# Mutating a nanobody against a Corynebacterium flavodoxin domain

Target, a flavodoxin domain-containing protein from Corynebacterium: MIHIRFHSVYGSTKYYAEALAQAVGALSIEALDVPIPSDGLPVVILSPVHGPSIAGIKVAQRYHETHPIALVAVGMTLLDVAQKRDQMRSSAPEDCARFYLPGRLDYSQLNPAHRAAMTSLVAFLKAKPLKNANDKSIIVGYNKTVDHVDVDKLKPVIQWAHSAAS

Starting nanobody, numbered sequentially along the chain: EVQLQASGGGFVQPGGSLRLSCAASGSISSFKAIGWFRQAPGKEREFVSAISFGPDSDSYYADSVKGRFTISRDNSKNTVYLQMNSLRAEDTATYYCAPIDTDDPLAIFAYWGQGTQVTVSS

Here is the predicted structure of the unmutated complex.
């Protein structure tokens, strides 16, 4: 049994949180700001990557000394690139497990500020003389629904949750 | 958390010059790149210029501004500058700066603030 805390803007983080609860059983599945009981149970914290900071890291900083913690980032970076980069390593507590899951982006659902940001990013990428695979993926997906959600990628998180609960 | 604030806009006559500043609340070396973008009323936001940070830092320019605009940085002030020369009426827009990281594409969702207005009028 675990606690789950998550933040979701466009739905893919919520989808993964619900799938994880089904797979391992959760005593609670709540928003990031809901306090975690002082019961020492494992906590999985899921957040989207929507800026220079990842909201779930603050929750991990508060509870990592009293609960085993896994941090899960959900984003649109190609999985192999994200795993090599490990962007939470420098800011997350060292005793927290870190995972990255591929997300979903439906451009028709973006708020105006996020749409303007993606239009700007794509314009920059098109101006680059040399484009890597990640750049090309972003350009091709512009103005479309890009769905990389894959529930099988939860398996390492599920394994962590079972190990931490034993 | 490092934030970016654009400033330095104003009113200028055609042919004039203006320097915009993009100040970071922390080290700009923590970014992969910083870009300038602009949006005129009723138009889509467009790319203007970018500077990458790394061993071989590069500068990038939209075709419409090449030869007239220069992007630069001052690491000691954690600031990126856009020097705009030979300004034209079509350069009138709100100018924004934002982080660019193609290995973390949604990082650009960070708020850009209100931007800084540049008005070029005779």
């Amino acid at each position: 049994m675990i606690h789950i805390r998550f933040h979701s803007v466009y739905g893919s983080t919520k989808y993964y949180a619900e799938a994880l609860a089904q797979a391992v059983g959760a005593l609670s599945i709540e928003a990031l700001d809901v306090p975690i009981p002082s019961d020492g149970l494992p906590v999985v914290i899921l957040s989207p990557v929507h800026g220079p900071s990842i909201a779930g890291i603050k929750v991990a900083q508060r509870y990592h000394e009293t609960h085993p913690i896994a941090l899960v980032a959900v984003g649109m970076t190609l999985l192999d690139v994200a795993q090599k980069r490990d962007q939470m390593r420098s800011s997350a507590p060292e005793d927290c497990a870190r995972f990255y899951l591929p997300g979903r982006l439906d451009y028709s659902q973006l708020n105006p500020a996020h749409r303007a940001a993606m239009t700007s990013l794509v314009a920059f990428l098109k101006a680059k003389p040399l484009k890597n695979a990640n750049d090309k993926s972003i350009i091709v997906g512009y103005n479309k629904t890009v769905d990389h959600v894959d529930v099988d990628k939860l398996k390492p998180v599920i394994q962590w949750a079972h190990s931490a609960a034993s | 958390e490092v934030q970016l604030q654009a400033s330095g806009g104003g009113f200028v006559q055609p042919g004039g010059s203006l320097r915009l500043s993009c100040a970071a609340s922390g080290s700009i070396s923590s970014f992969k790149a910083i870009g300038w973008f602009r949006q005129a009323p009723g138009k889509e936001r467009e790319f203007v210029s970018a500077i990458s940070f790394g061993p071989d830092s590069d500068s990038y320019y939209a075709d419409s501004v090449k030869g007239r605009f220069t992007i630069s940085r001052d690491n000691s002030k954690n600031t990126v500058y856009l020097q705009m020369n030979s300004l034209r009426a079509e350069d009138t827009a709100t100018y924004y700066c934002a982080p660019i990281d193609t290995d973390d594409p949604l990082a650009i969702f960070a708020y850009w603030g209100q931007g800084t207005q540049v008005t070029v009028s005779s």

All structures and binding outcomes here were computed, and none was measured.

1. The nanobody's isoleucine 108, in the CDR3 loop against target Ala117, was changed to proline. The modelled interaction got weaker, and the starting design was kept. No reliable pose emerged; proline may have restricted the loop's backbone.

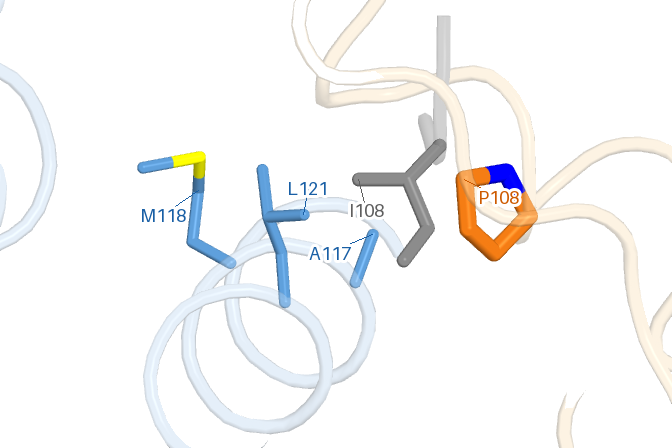
Isoleucine 108 to proline near target Ala117, Met118 and Leu121, with the old side chain gray, the new one orange and target residues blue. Here and below, any dashes link polar atoms that lie close in one sampled model; only those that persist from model to model count as bonds in the text.

2. Four CDR3 mutations came together: aspartate 101 to glycine, aspartate 103 to asparagine, aspartate 104 to glutamate and phenylalanine 109 to leucine. Asp101 had formed a salt bridge with target Arg85, Asp103 had met Thr77, Val81 and Arg85, Asp104 had hydrogen-bonded to Gln87, and Phe109 had touched His50, His114, Ala117 and Met118. The variant scored below the start. Its pose was uncertain, and no single cause could be identified.

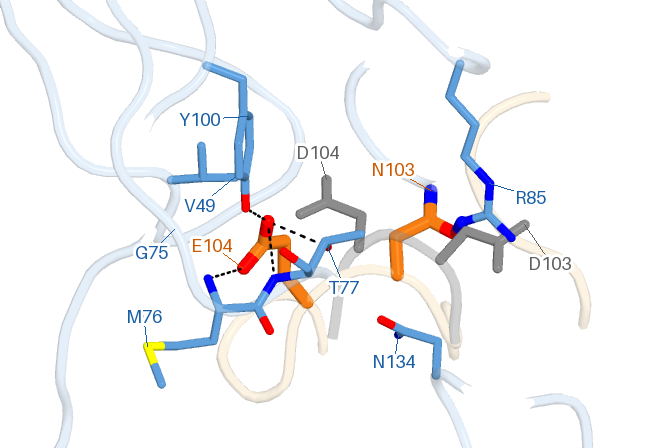
Aspartate 104 to glutamate and aspartate 103 to asparagine near target Val49, Thr77 and Arg85.

3. Leucine 106, which rested against target His50, Met76 and Met118, became histidine. The predicted effect was negative. There was no dependable pose, but a polar ring plausibly suited these largely hydrophobic surroundings poorly.

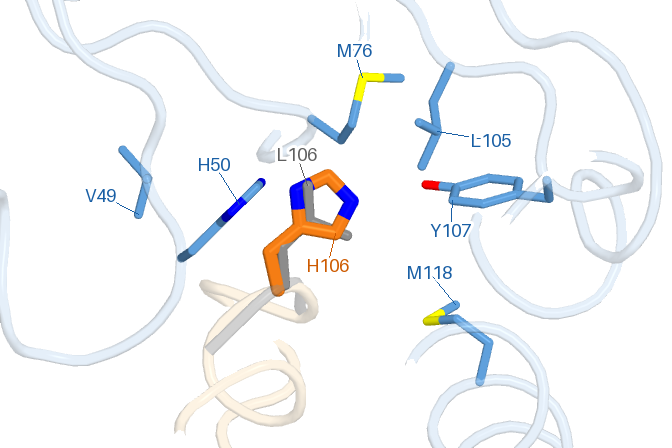
Leucine 106 to histidine near target His50, Met76 and Met118.

4. Mutating phenylalanine 109 to alanine removed the ring lying against target His50, His114, Ala117 and Met118. The variant outperformed the start in silico and became the best design so far. Ala109 touched target Ala113 and His114, while the nanobody's Asp104 gained a hydrogen bond to the Gly51 backbone and Thr102 lost its bond to Asp135. The smaller residue probably let the loop resettle, with Leu106 now reaching target His114.

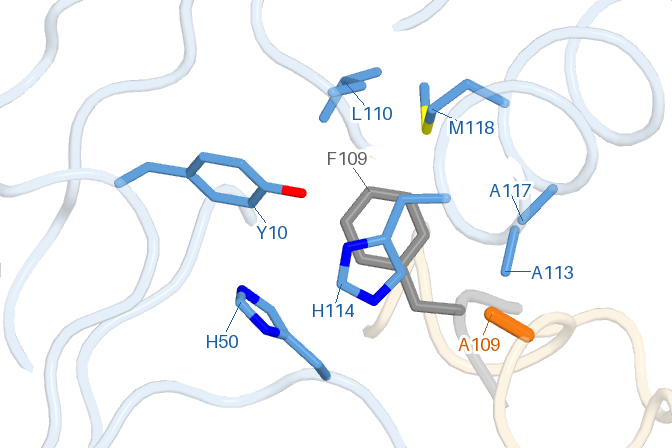
Phenylalanine 109 to alanine near target His50, Ala113 and His114.

5. This trial combined leucine 106 to phenylalanine, alanine 107 to serine, isoleucine 108 to leucine and alanine 110 to tyrosine. Leu106 had contacted target His50, His114 and Met118, and Ile108 had contacted Ala117 and Leu121; the alanines had only grazed the His50–Pro52 loop. The variant scored about level with the best design so far and was set aside. Phe106 added target Leu105 and Leu110, Leu108 added Ser120, and Tyr110 covered the loop. Contacts lost by the nanobody's Ala109 and Trp112 may have offset these gains.

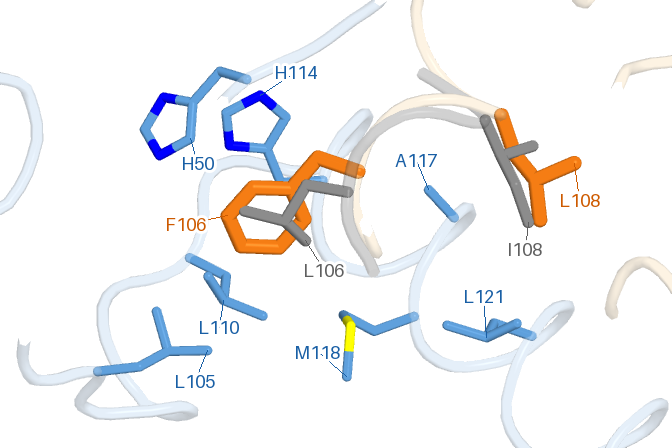
Leucine 106 to phenylalanine and isoleucine 108 to leucine near target His50, Leu110, Met118 and Leu121.

6. Next came threonine 102 to leucine, leucine 106 to serine, alanine 107 to glycine and alanine 110 to proline. Thr102's backbone had bonded to target Asn134, Leu106 had lain among His50, His114 and Met118, and the alanines had brushed the His50–Pro52 loop. This set underperformed in silico. The nanobody shifted, losing contacts with target Ser120, Ala123 and Phe124. Ser106 and Gly107 bonded to the target's backbone, which perhaps could not replace the lost hydrophobic packing.

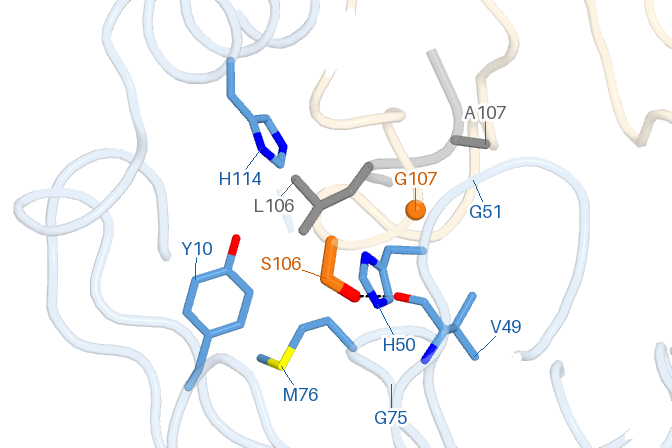
Leucine 106 to serine and alanine 107 to glycine near target Val49, His50 and Gly51.

7. Alanine 110 to tyrosine was tried alone, at a position that had scarcely reached target Pro52. The predicted effect was about neutral, and the mutation was not kept. Tyr110 lay against target His50, Gly51 and Pro52 and hydrogen-bonded to His114. However, the nanobody's Trp112 again lost its hold on Ala113, suggesting an exchange of contacts with little net gain.

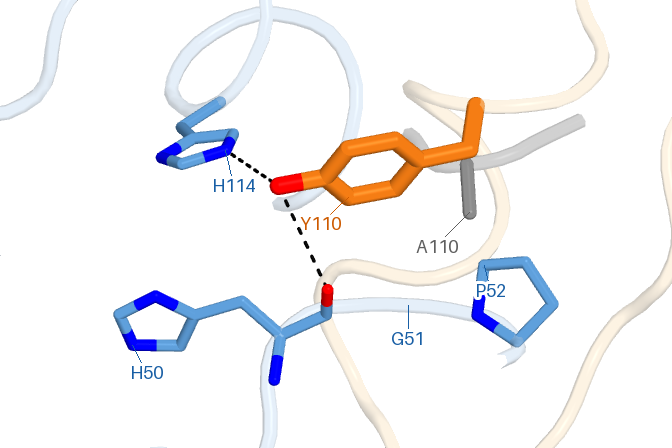
Alanine 110 to tyrosine near target His50, Gly51, Pro52 and His114.

8. Leucine 106, still among target His50, His114 and Met118, was shortened to valine. This scored below the best design so far. No pose was convincing. Since valine is also hydrophobic, reach or shape probably mattered here as well.

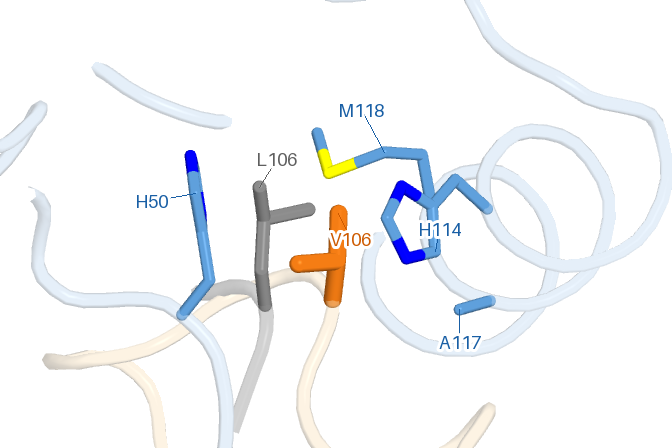
Leucine 106 to valine near target His50, His114 and Met118.

9. Aspartate 103 to tyrosine, proline 105 to glycine and leucine 106 to phenylalanine were combined. The old residues had touched, respectively, target Thr77 and Arg85; Met118 and Leu121; and His50, His114 and Met118. The modelled interaction got stronger, and all three were carried forward. Tyr103 added target Val81 and Asn134, Phe106 added Tyr10, Leu105 and Leu110, and Gly105 made little contact. The broader aromatic packing may have outweighed the loss of the nanobody's Asp101 salt bridge to Arg85, though no mutation was isolated.

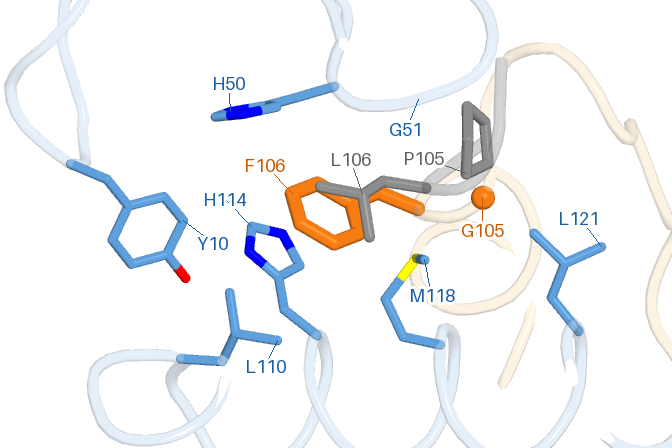
Leucine 106 to phenylalanine and proline 105 to glycine near target Tyr10, His50, Leu110 and Met118.

10. Aspartate 104 to asparagine accompanied alanine 107 to serine, isoleucine 108 to leucine and alanine 110 to tyrosine. Asp104 had met target Val49 and Gly51, the alanines Gly51 and Pro52, and Ile108 Ala117 and Leu121. The variant scored above the best design so far and replaced it. Asn104 kept the bond to target Gly51 and gained His50, Ser107 made little contact, Leu108 added Ser120, and Tyr110 covered His50–Pro52 and bonded to His114. The last three mutations had been part of a neutral set in trial 5, so the gain may have depended on Asn104 or the remodelled CDR3.

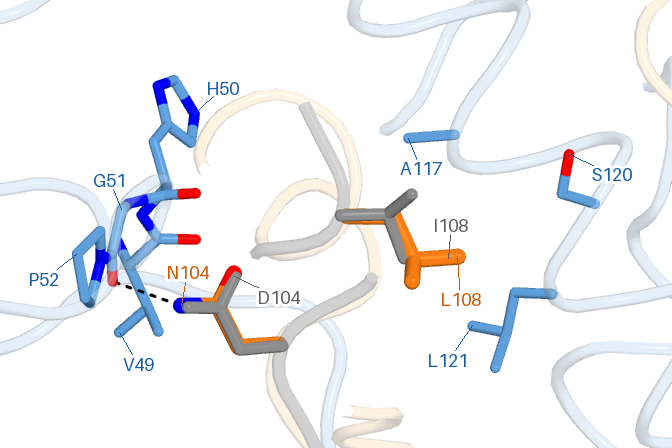
Aspartate 104 to asparagine and isoleucine 108 to leucine near target His50, Gly51, Ser120 and Leu121.

11. The mutations were threonine 102 to histidine, phenylalanine 106 to tyrosine and tyrosine 110 to glutamine. Thr102 had touched target Leu125, Phe106 had occupied the pocket between Tyr10 and Met118, and Tyr110 had covered His50–Pro52. The predicted effect was strongly negative. No reliable pose was found. Burying a hydroxyl at 106 could have been costly, but either other change could also have been responsible.

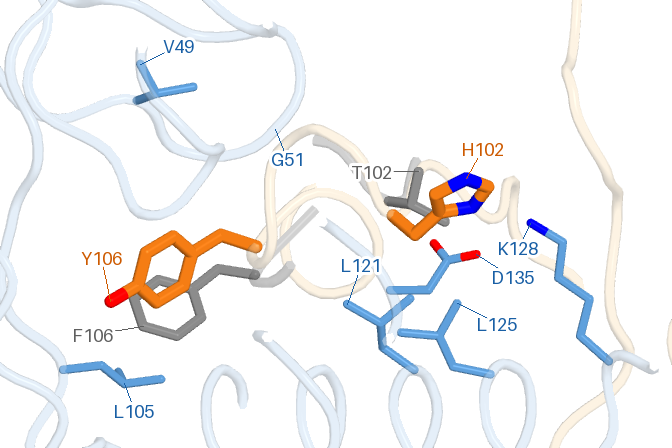
Phenylalanine 106 to tyrosine and threonine 102 to histidine near target Val49, Leu105 and Leu125.

12. Phenylalanine 31 to leucine, in CDR1, joined tyrosine 103 to aspartate and glycine 105 to leucine. Phe31 had no lasting contact, Tyr103 had met target Thr77, Val81, Arg85 and Asn134, and Gly105 had skimmed Ala117, Met118 and Leu121. The modelled interaction stayed about the same, and the set was dropped. Asp103 formed a salt bridge with target Arg85, and the new leucine at 105 touched Met76, Met118, Leu121 and Ile138. These gains may have balanced the lost ring and the approach of the nanobody's Lys32 to the like-charged Arg85.

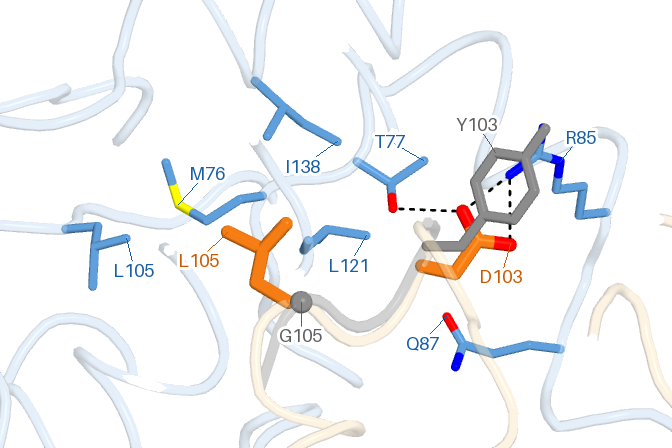
Tyrosine 103 to aspartate and glycine 105 to leucine near target Met76, Arg85 and Ile138.

13. Alanine 33, a CDR1 residue without steady target contact, became valine. The variant outperformed the best design so far in silico and took its place. Val33 reached target Phe124, and the nanobody's Thr102 gained Leu121. Valine's extra methyl groups probably filled a gap beside the Phe124 ring.

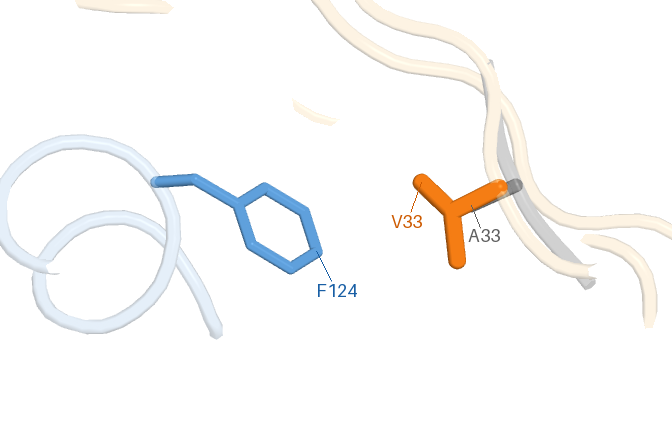
Alanine 33 to valine beside target Phe124.

14. Threonine 102 to proline, asparagine 104 to proline and phenylalanine 106 to methionine were made together. Thr102 had touched target Leu121 and Leu125, Asn104 had held Val49–Gly51, and Phe106 had filled its pocket. The modelled interaction got much weaker. The pose moved: Pro104 turned to target Met76, Met106 lay against Pro48 and Val74–Met76, and Tyr103 lost its bond to Thr77. Two prolines may have forced an unsuitable loop shape despite the new contacts.

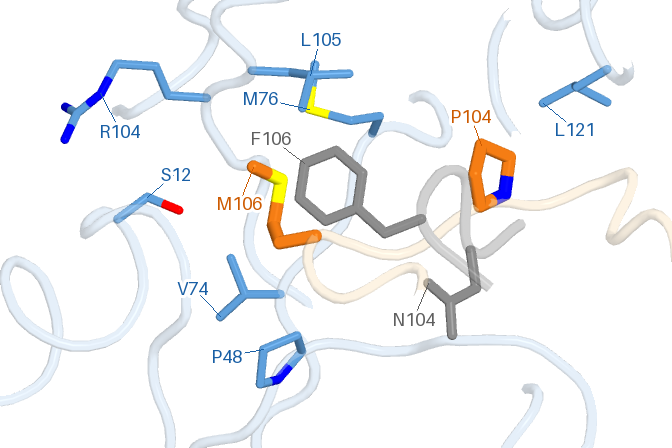
Phenylalanine 106 to methionine and asparagine 104 to proline near target Pro48, Val74 and Met76, with the old nanobody laid onto the new pose.

15. Phenylalanine 31 to leucine, tyrosine 103 to aspartate and glycine 105 to leucine returned, now with asparagine 104 to aspartate. The first three had the contacts described in trial 12, and Asn104 had held target Val49–Gly51. The variant underperformed in silico. Asp103 again paired with target Arg85, but Asp104 lacked the Val49 contact, Thr102 lost Leu121 and Leu125, and Tyr110 lost His50. Comparison with trial 12 suggested a preference for an uncharged residue at 104, although Val33 was also new.

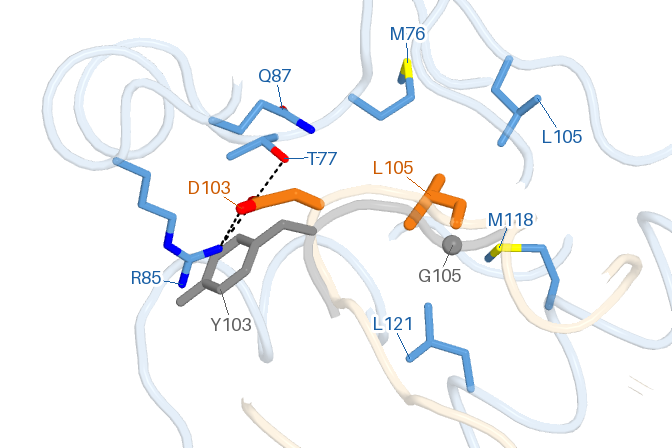
Tyrosine 103 to aspartate and glycine 105 to leucine near target Thr77, Arg85 and Met118.

16. Alanine 50 to tyrosine, in CDR2, was combined with isoleucine 100 to phenylalanine, phenylalanine 106 to serine and alanine 109 to glutamine. The nanobody's Ala50 and Ile100 had flanked target Phe124, Phe106 had filled its pocket, and Ala109 had touched Ala113. The variant scored far below the best design so far. Its pose was unresolved; crowding around Phe124 and an emptied pocket were both plausible causes.

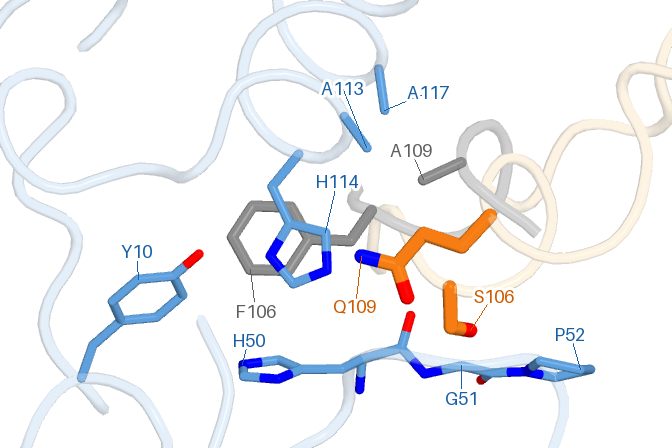
Phenylalanine 106 to serine and alanine 109 to glutamine near target Tyr10, His50 and Ala113, with the variant laid onto the earlier design's pose.

The best design overall came from trial 13 and included the mutations of trials 4, 9 and 10. It scored far above the start, with a moderately confident predicted interface.

Final nanobody: EVQLQASGGGFVQPGGSLRLSCAASGSISSFKVIGWFRQAPGKEREFVSAISFGPDSDSYYADSVKGRFTISRDNSKNTVYLQMNSLRAEDTATYYCAPIDTYNGFSLAYYWGQGTQVTVSS

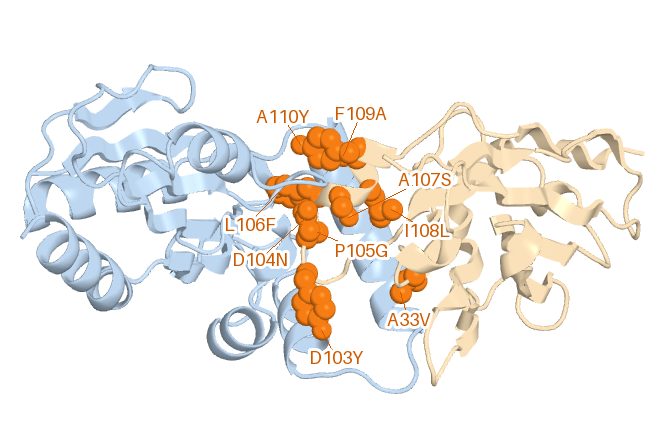
The final complex, with the target pale blue, the nanobody pale orange and side chains that differ from the start as orange spheres.

The predictions favor a binder that grips two largely hydrophobic sites. Target Phe124 was enclosed by the nanobody's Val33, Phe47, Ala50, Tyr60 and Ile100, with valine preferred to alanine at 33. The pocket lined by target Tyr10, His50, Leu105, Leu110, His114 and Met118 suited a large nonpolar residue at 106, phenylalanine in the best design.

Around these sites, the predictions favor a small residue at nanobody position 109 and, less certainly, asparagine at 104 against target Gly51. Leu108 on the target's Ala117–Leu121 helix and Tyr110 over His50–Pro52 belonged to an improved design, though tyrosine alone brought no gain. Position 103, facing target Arg85, accepted tyrosine, or aspartate alongside leucine at 105. The predictions argue against proline at 108 and short or polar residues at 106, and, on the evidence of combined mutations only, against prolines at 102 and 104 or added bulk at 50 and 100.